# Designing a nanobody against ThiS

The target was thiamine biosynthesis protein ThiS from Flavobacteriaceae.

Target sequence: MITVKVNDTSKTFSKETTIDRMIETLQIQSNGIAIAINNSIIKKSDWESHTLSENDNVLIIRSTQGG

Starting nanobody, numbered sequentially along the chain: QVQLVESGGGLVQPGGSLRLSCAASGSIGIFLMAGWYRQAPGEQRESVASMLSSGKTNYADSVKGRFTISRDNAKNTVALQMNSLKPEDTAVYYCHANYYIDGDGEEYWGQGTQVTVSS

Predicted complex (target, then binder):
């Protein structure tokens, strides 16, 4: 298990959890959001391969602009 | 696309101040997050300060209380006020900005501006 912060709240996930799995687990709608890990935006195309790490600071940022 | 241009670097005495500015131009989407990174010779690049679209800020421990990140809400300009400068703040400072464009976050970097703190 790993511990990360998601918008300042500690959450635990299994090792090797990817961003897309985190989104699924937290039941977050992905339309109109961006995700930053440790101050770096991770593109949606990379969410399926980007693995969370112990003590990551995860920020879920809502843009409110649809396409 | 978006282009970032830094300004305000230079040579300053220990204890002095500089204000860095980063102006974004081009097909700018919705602001998500911006920040400043620095890299000294022989060192790894490190995050210095960041700001979210919400206004929330974060700072590296080594600069807390001395540096302040701010954003001009009208101009897509991000600034870093650097006070009480020390020789160890000498580095190339890079602007980092992120915008929501065409349904995703897009990351942009400036070319960097040199800050030198020396007597």

All structures and outcomes here were computed, and none was tested by experiment.

1. For p.Ser50Leu + p.Ser53Asn, both in CDR2, the predicted binding verdict was strongly favorable. Ser53 had only grazed target Ile61, whereas the longer Asn53 hydrogen-bonded to the backbone of target Arg62. Leu50 lightly touched target Asn39 and Leu59, and binder Met33 gained packing on target Ile41. Both swaps entered the template, the best design so far.

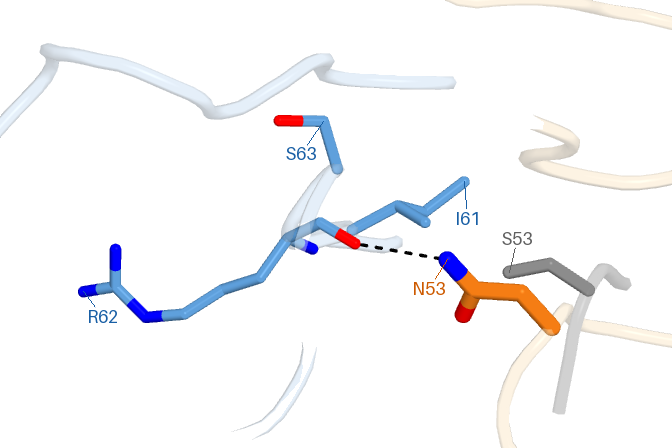
The p.Ser53Asn swap near target Ile61, Arg62 and Ser63, with the old side chain gray, the new one orange and target residues blue. In every panel, a dashed line is a polar contact in that particular model; the text counts only contacts that most of the models share.

2. The p.Leu52Ser + p.Glu106Phe mutant was predicted to bind far less strongly than the template. In CDR2, little Ser52 lost leucine's packing on target Leu59. In CDR3, uncharged Phe106 gave up a salt bridge to target Lys43 and found no replacement. Either loss could have mattered.

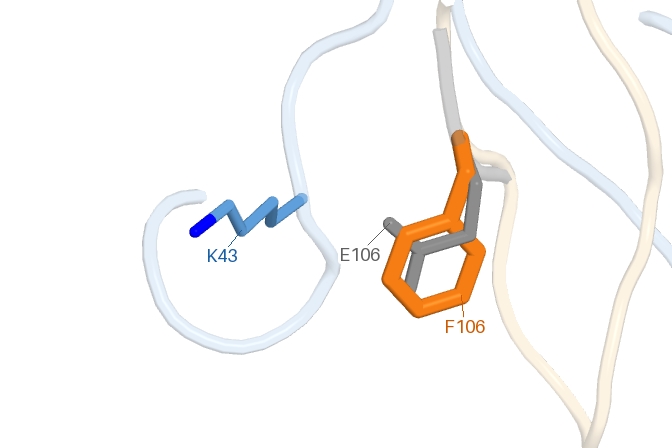
The p.Glu106Phe swap beside target Lys43.

3. Mutant p.Ile30Lys + p.Leu50Ser roughly preserved predicted binding. In CDR1, Lys30 rested on target Ser63 as isoleucine had, while Ser50 lost leucine's faint contacts. Binder Asn53 gained packing on target Gln65, hinting that it mattered more than Leu50 in the first mutant. The template stood.

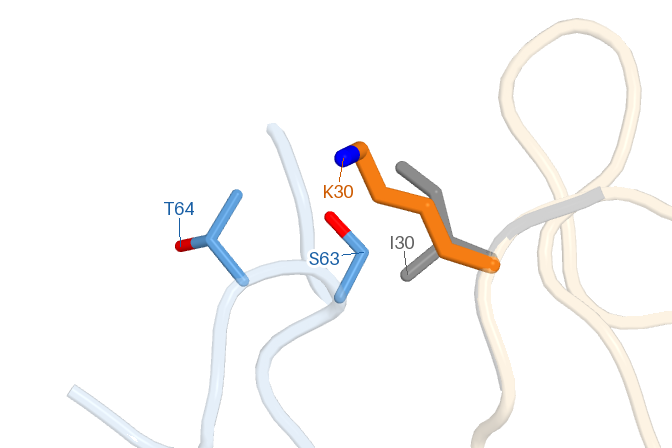
The p.Ile30Lys swap near target Ser63 and Thr64.

4. Carrying p.Ile30Lys + p.Leu52Val + p.Thr57Ile, the binder was predicted to bind much like the template, which stayed. Position 52 traded target Leu59 for Ile61, so a shorter hydrophobic side chain still found a partner. Lys30 again lay against target Ser63, and CDR2 position 57 made no lasting contact before or after.

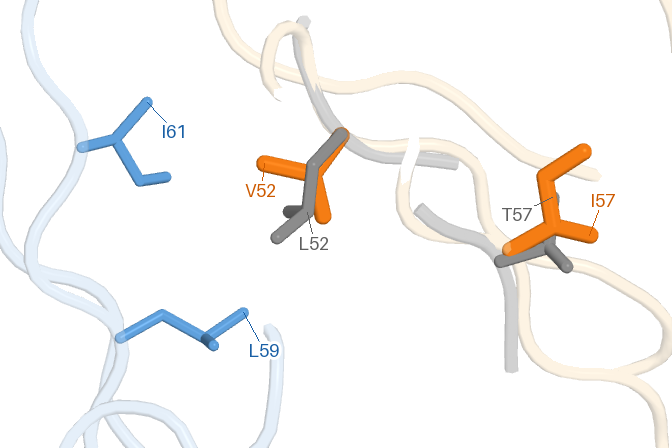
The p.Leu52Val and p.Thr57Ile swaps with target Leu59 and Ile61.

5. After p.Met33Tyr + p.Asn98Val, predicted affinity was about level with the template's, and neither swap was kept. Tyr33 in CDR1 retained methionine's packing on target Ile41 and Ile61, reached Ala36 and hydrogen-bonded to the Asn39 backbone. Val98 in CDR3 still met target Ile41. Binder Leu32 lost target Ala34, perhaps offsetting the gains.

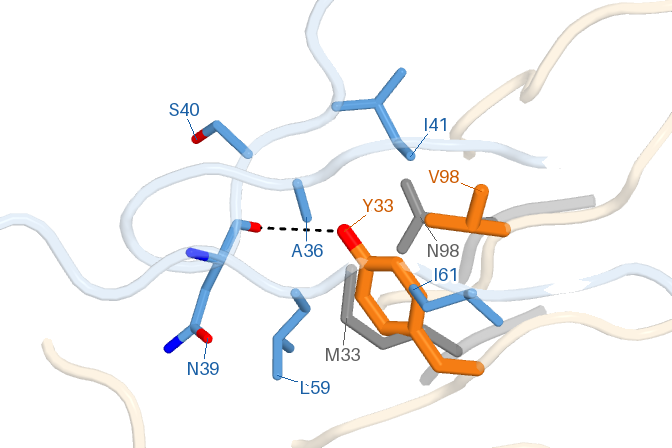
The p.Met33Tyr and p.Asn98Val swaps among target Ala36, Asn39, Ile41 and Ile61.

6. With p.Ile30Lys + p.Asn98Ala, the binder was expected to bind more tightly, and both swaps joined the template. The new residues kept their predecessors' partners, target Ser63 and Ile41. Binder Met33 lost its contact with Ile41, but binder Glu107 now packed on that residue and hydrogen-bonded to its backbone. The small alanine may have let CDR3 settle closer, though it was never tried alone.

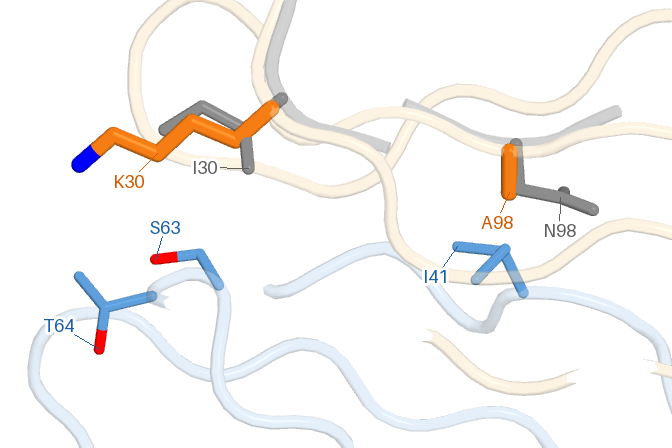
The p.Ile30Lys and p.Asn98Ala swaps with target Ile41, Ser63 and Thr64.

7. Looking at p.Lys30Ile + p.Tyr100Asp + p.Glu106Asp, the computed binding verdict was unfavorable. Tyr100 in CDR3 had spanned target Gly32, Ile33 and Ser63 and hydrogen-bonded to Lys44. Asp100 reached only Ser63, albeit with a hydrogen bond. Since Asp106 kept the salt bridge to target Lys43 and Ile30 still met Ser63, the missing ring was the likeliest cause.

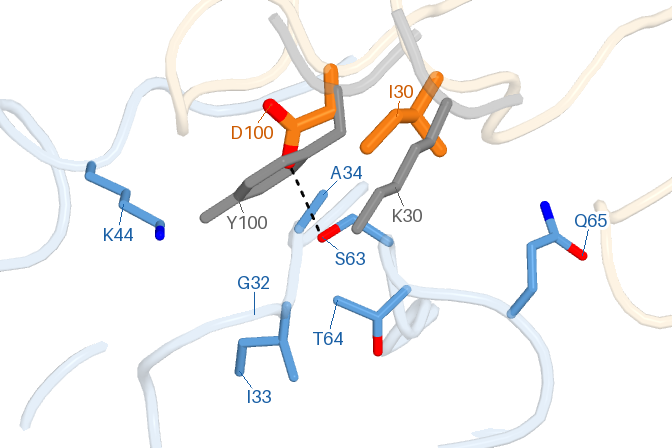
The p.Tyr100Asp and p.Lys30Ile swaps near target Gly32, Ile33, Lys44 and Ser63.

8. The p.Leu50Thr + p.Tyr100Lys + p.Glu107Ser mutant was predicted to bind far less strongly. It could not be placed reliably on the target, so its contacts were unknown. The swaps removed the tyrosine ring and shortened the side chain that had lain on target Ser40 and Ile41. Lys100 may also have been repelled by target Lys44.

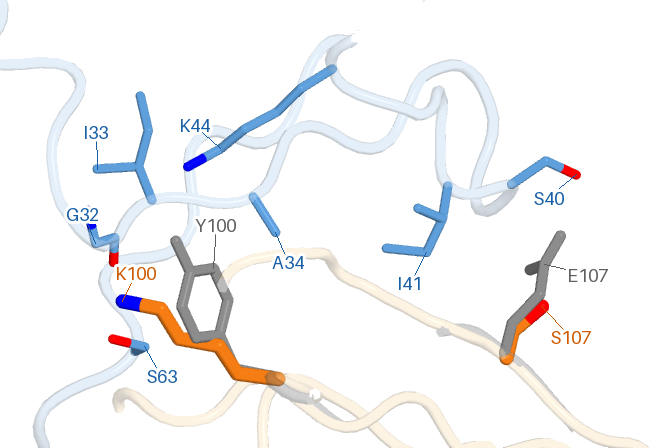
The p.Tyr100Lys and p.Glu107Ser swaps overlaid on the template's pose, near target Gly32, Ser40, Ile41 and Lys44.

9. Mutant p.His96Asn + p.Gly103Ala + p.Glu107Lys, all in CDR3, showed greatly diminished predicted binding, again without a dependable pose. His96 had only brushed target Asn39, but the Gly103 backbone had hydrogen-bonded to target Lys44. Alanine may have restricted that loop's shape, while Lys107 reversed a charge near a lysine-bearing stretch of the target.

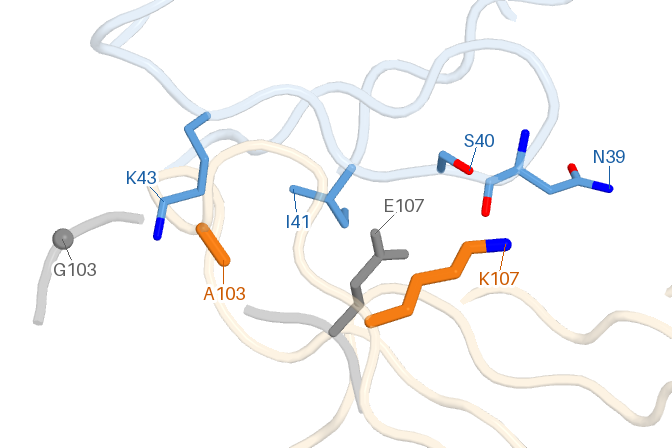
The p.Glu107Lys and p.Gly103Ala swaps overlaid on the template's pose, with target Asn39, Ser40, Ile41 and Lys43.

10. Carrying p.Leu52Val + p.Thr57Ile, the binder was modelled as binding about as well as the template, which stayed. As in mutant 4, position 52 moved from target Leu59 to Ile61, and position 57 made no stable contact. Binder Met33 regained target Ile41 without evident benefit.

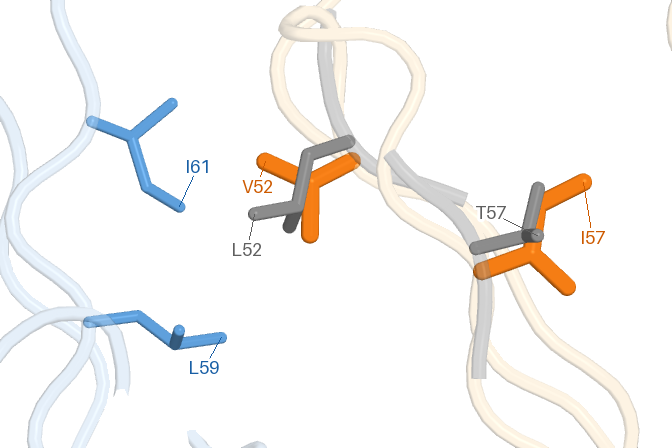
The p.Leu52Val and p.Thr57Ile swaps alongside target Leu59 and Ile61.

11. After p.Met33Thr + p.Gly105Ser, the binder showed a large loss in predicted affinity. Methionine had covered target Ala36, Asn39 and Ile61, while short Thr33 scarcely reached Ile61. Ser105 made only glancing contacts, like glycine, but elsewhere in CDR3 Tyr100 lost target Ile33 and Glu107 lost its bond to the Ile41 backbone. An underfilled patch, a displaced loop or both could have been responsible.

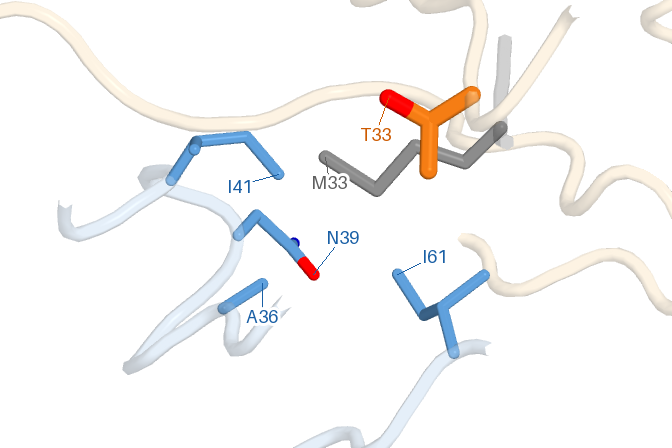
The p.Met33Thr swap facing target Ala36, Asn39, Ile41 and Ile61.

12. With p.Asp104Gln + p.Glu107Leu, the binder was expected to bind much less tightly, and no trustworthy pose emerged. Asp104 in CDR3 had lain against target Lys43 and Lys44 and hydrogen-bonded to the Lys44 backbone. Glutamine removed a charge suited to those lysines, and leucine's side chain could form no hydrogen bonds near target Ser40 and Ile41.

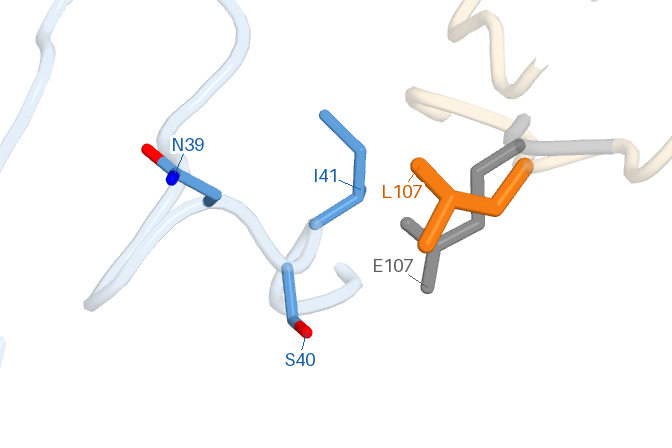
The p.Glu107Leu swap overlaid on the template's pose, beside target Asn39, Ser40 and Ile41.

13. For p.Lys30Ser + p.His96Tyr + p.Gly105Tyr, the predicted binding verdict was strongly unfavorable, and the binder's placement was uncertain. Lys30 had rested on target Ser63, His96 had skimmed Asn39, and Gly105 had sat just against Ala34, Ile41 and Lys43. A tyrosine may not have fitted in glycine's space, but the swaps could not be separated.

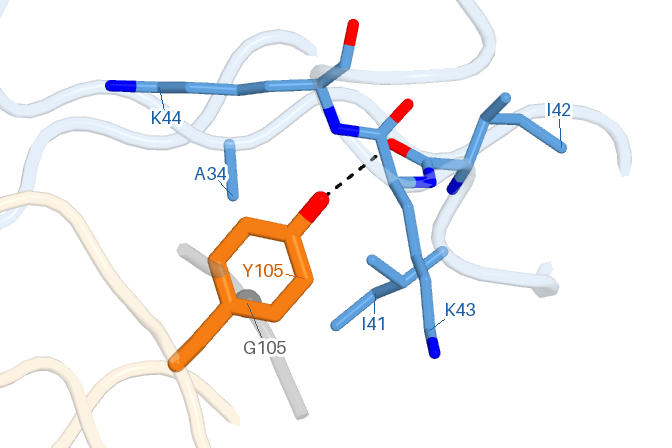
The p.Gly105Tyr swap among target Ala34, Ile41, Ile42, Lys43 and Lys44.

14. The p.Leu50Ser + p.Thr57Ile + p.Glu107Gln mutant was predicted to bind more strongly and became the template. Gln107 kept glutamate's packing on target Ser40 and Ile41 and its bond to the Ile41 backbone, and added a hydrogen bond to Ser40. Ser50 and Ile57 made no lasting contact and had appeared in neutral mutants, pointing to glutamine without proving its role.

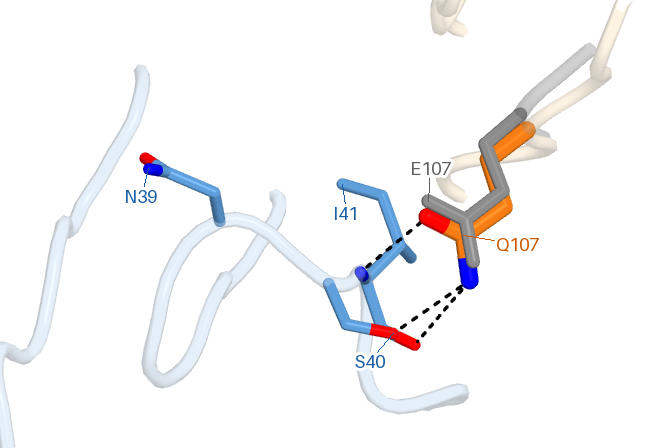
The p.Glu107Gln swap beside target Asn39, Ser40 and Ile41.

15. Mutant p.Asp104Val + p.Gly105Ala had diminished predicted binding. Val104 lost all of aspartate's contacts, including a salt bridge to target Lys43 and the bond to the Lys44 backbone, while Ala105 touched the target only lightly. Binder Tyr100 and Gly103 also lost their hydrogen bonds to Lys44, suggesting that the loop's contacts depended on one another.

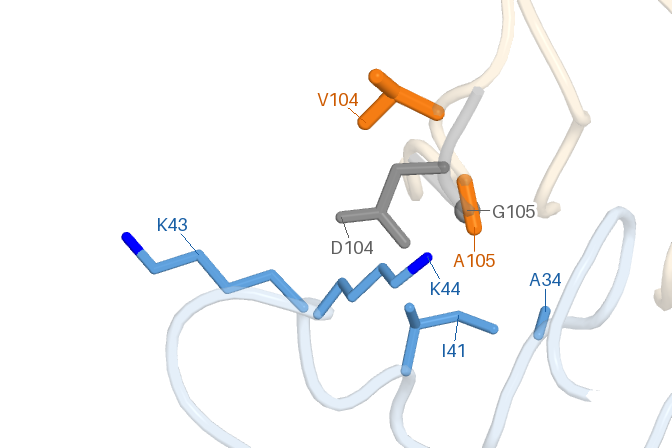
The p.Asp104Val and p.Gly105Ala swaps near target Ala34, Ile41, Lys43 and Lys44.

16. Carrying p.Met33Tyr + p.Tyr100Asp + p.Gln107Glu, the binder was predicted to bind far worse than the template. Asp100 again kept only target Ser63, abandoning Gly32, Ile33 and Lys44. Tyr33 packed on target Ile41 and Ile61 in place of Asn39 and Ile61. Glu107 lost packing on target Ser40 but still hydrogen-bonded to it, so that bond alone could not explain an advantage for glutamine.

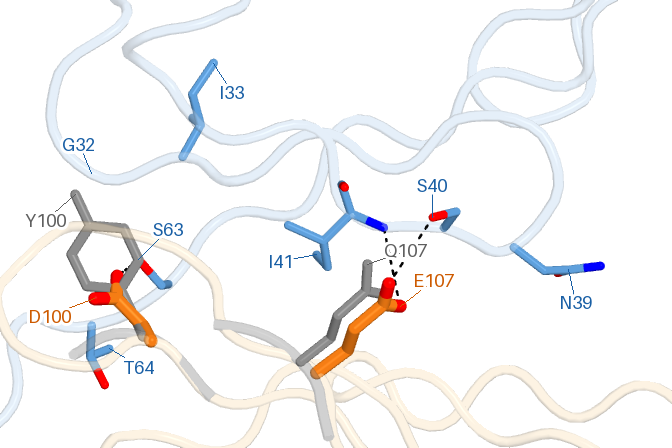
The p.Tyr100Asp and p.Gln107Glu swaps with target Gly32, Ile33, Ser40, Ile41 and Ser63.

17. After p.Leu52Phe + p.Ser54Thr + p.Tyr100Pro, predicted affinity fell far below the template's, with no reliable pose. Proline removed the ring that had packed on target Gly32, Ile33 and Ser63, and may have bent CDR3. Phe52 added bulk where leucine had met target Leu59, while Ser54 had only grazed target Gln65 and Gly66.

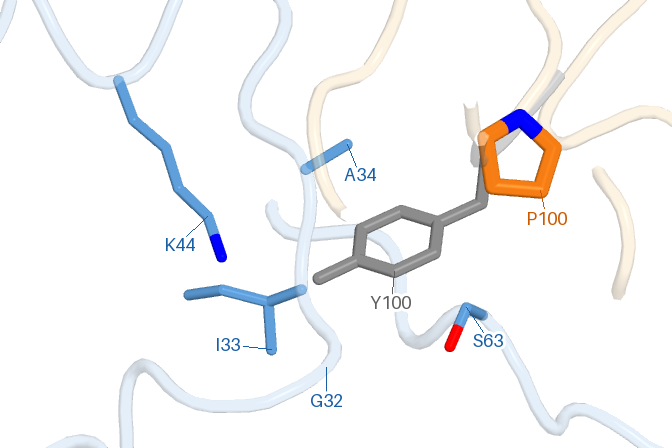
The p.Tyr100Pro swap overlaid on the template's pose, near target Gly32, Ile33, Lys44 and Ser63.

Mutant 14 was the best overall, with a confidently modelled interface and far better predicted binding than the start. It carried p.Ile30Lys + p.Ser53Asn + p.Thr57Ile + p.Asn98Ala + p.Glu107Gln, position 50 having returned to serine.

Final sequence: QVQLVESGGGLVQPGGSLRLSCAASGSIGKFLMAGWYRQAPGEQRESVASMLNSGKINYADSVKGRFTISRDNAKNTVALQMNSLKPEDTAVYYCHAAYYIDGDGEQYWGQGTQVTVSS

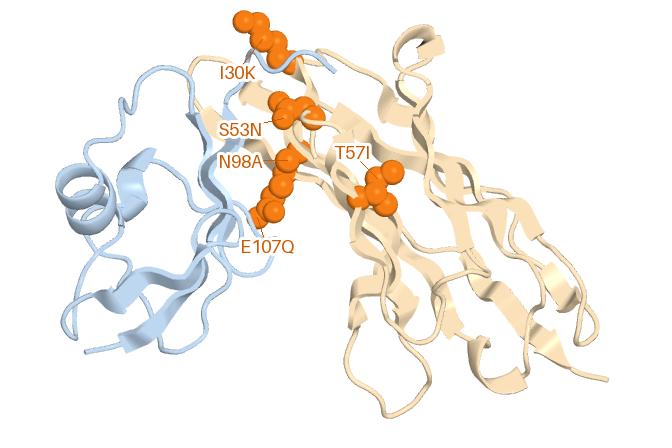
The final complex, with the target pale blue, the binder pale orange and side chains differing from the start as orange spheres.

The predictions favored a CDR3 fitted closely to the target stretch from Ser40 to Lys44. On the binder, that meant aromatic Tyr100 across target Gly32, Ile33 and Ser63, acidic residues at 104 and 106 facing target Lys43, and glycines at 103 and 105. Small Ala98 and polar Gln107 suited target Ile41 and its exposed backbone.

They also favored hydrophobic cover for target Ala34, Leu59 and Ile61, supplied by binder Leu32, a large residue at 33, and leucine or valine at 52. Binder Asn53 bonded to the target Arg62 backbone, and binder Lys56, never varied, paired with target Asp8. Binder positions 30, 50 and 57 seemed more forgiving.

Because the swaps came in groups, the cautions are inferences. The predictions argued against replacing binder Tyr100, removing the charge at 104 or 106, enlarging either loop glycine, putting short polar residues at 33 or 52, or putting serine, lysine or leucine at 107.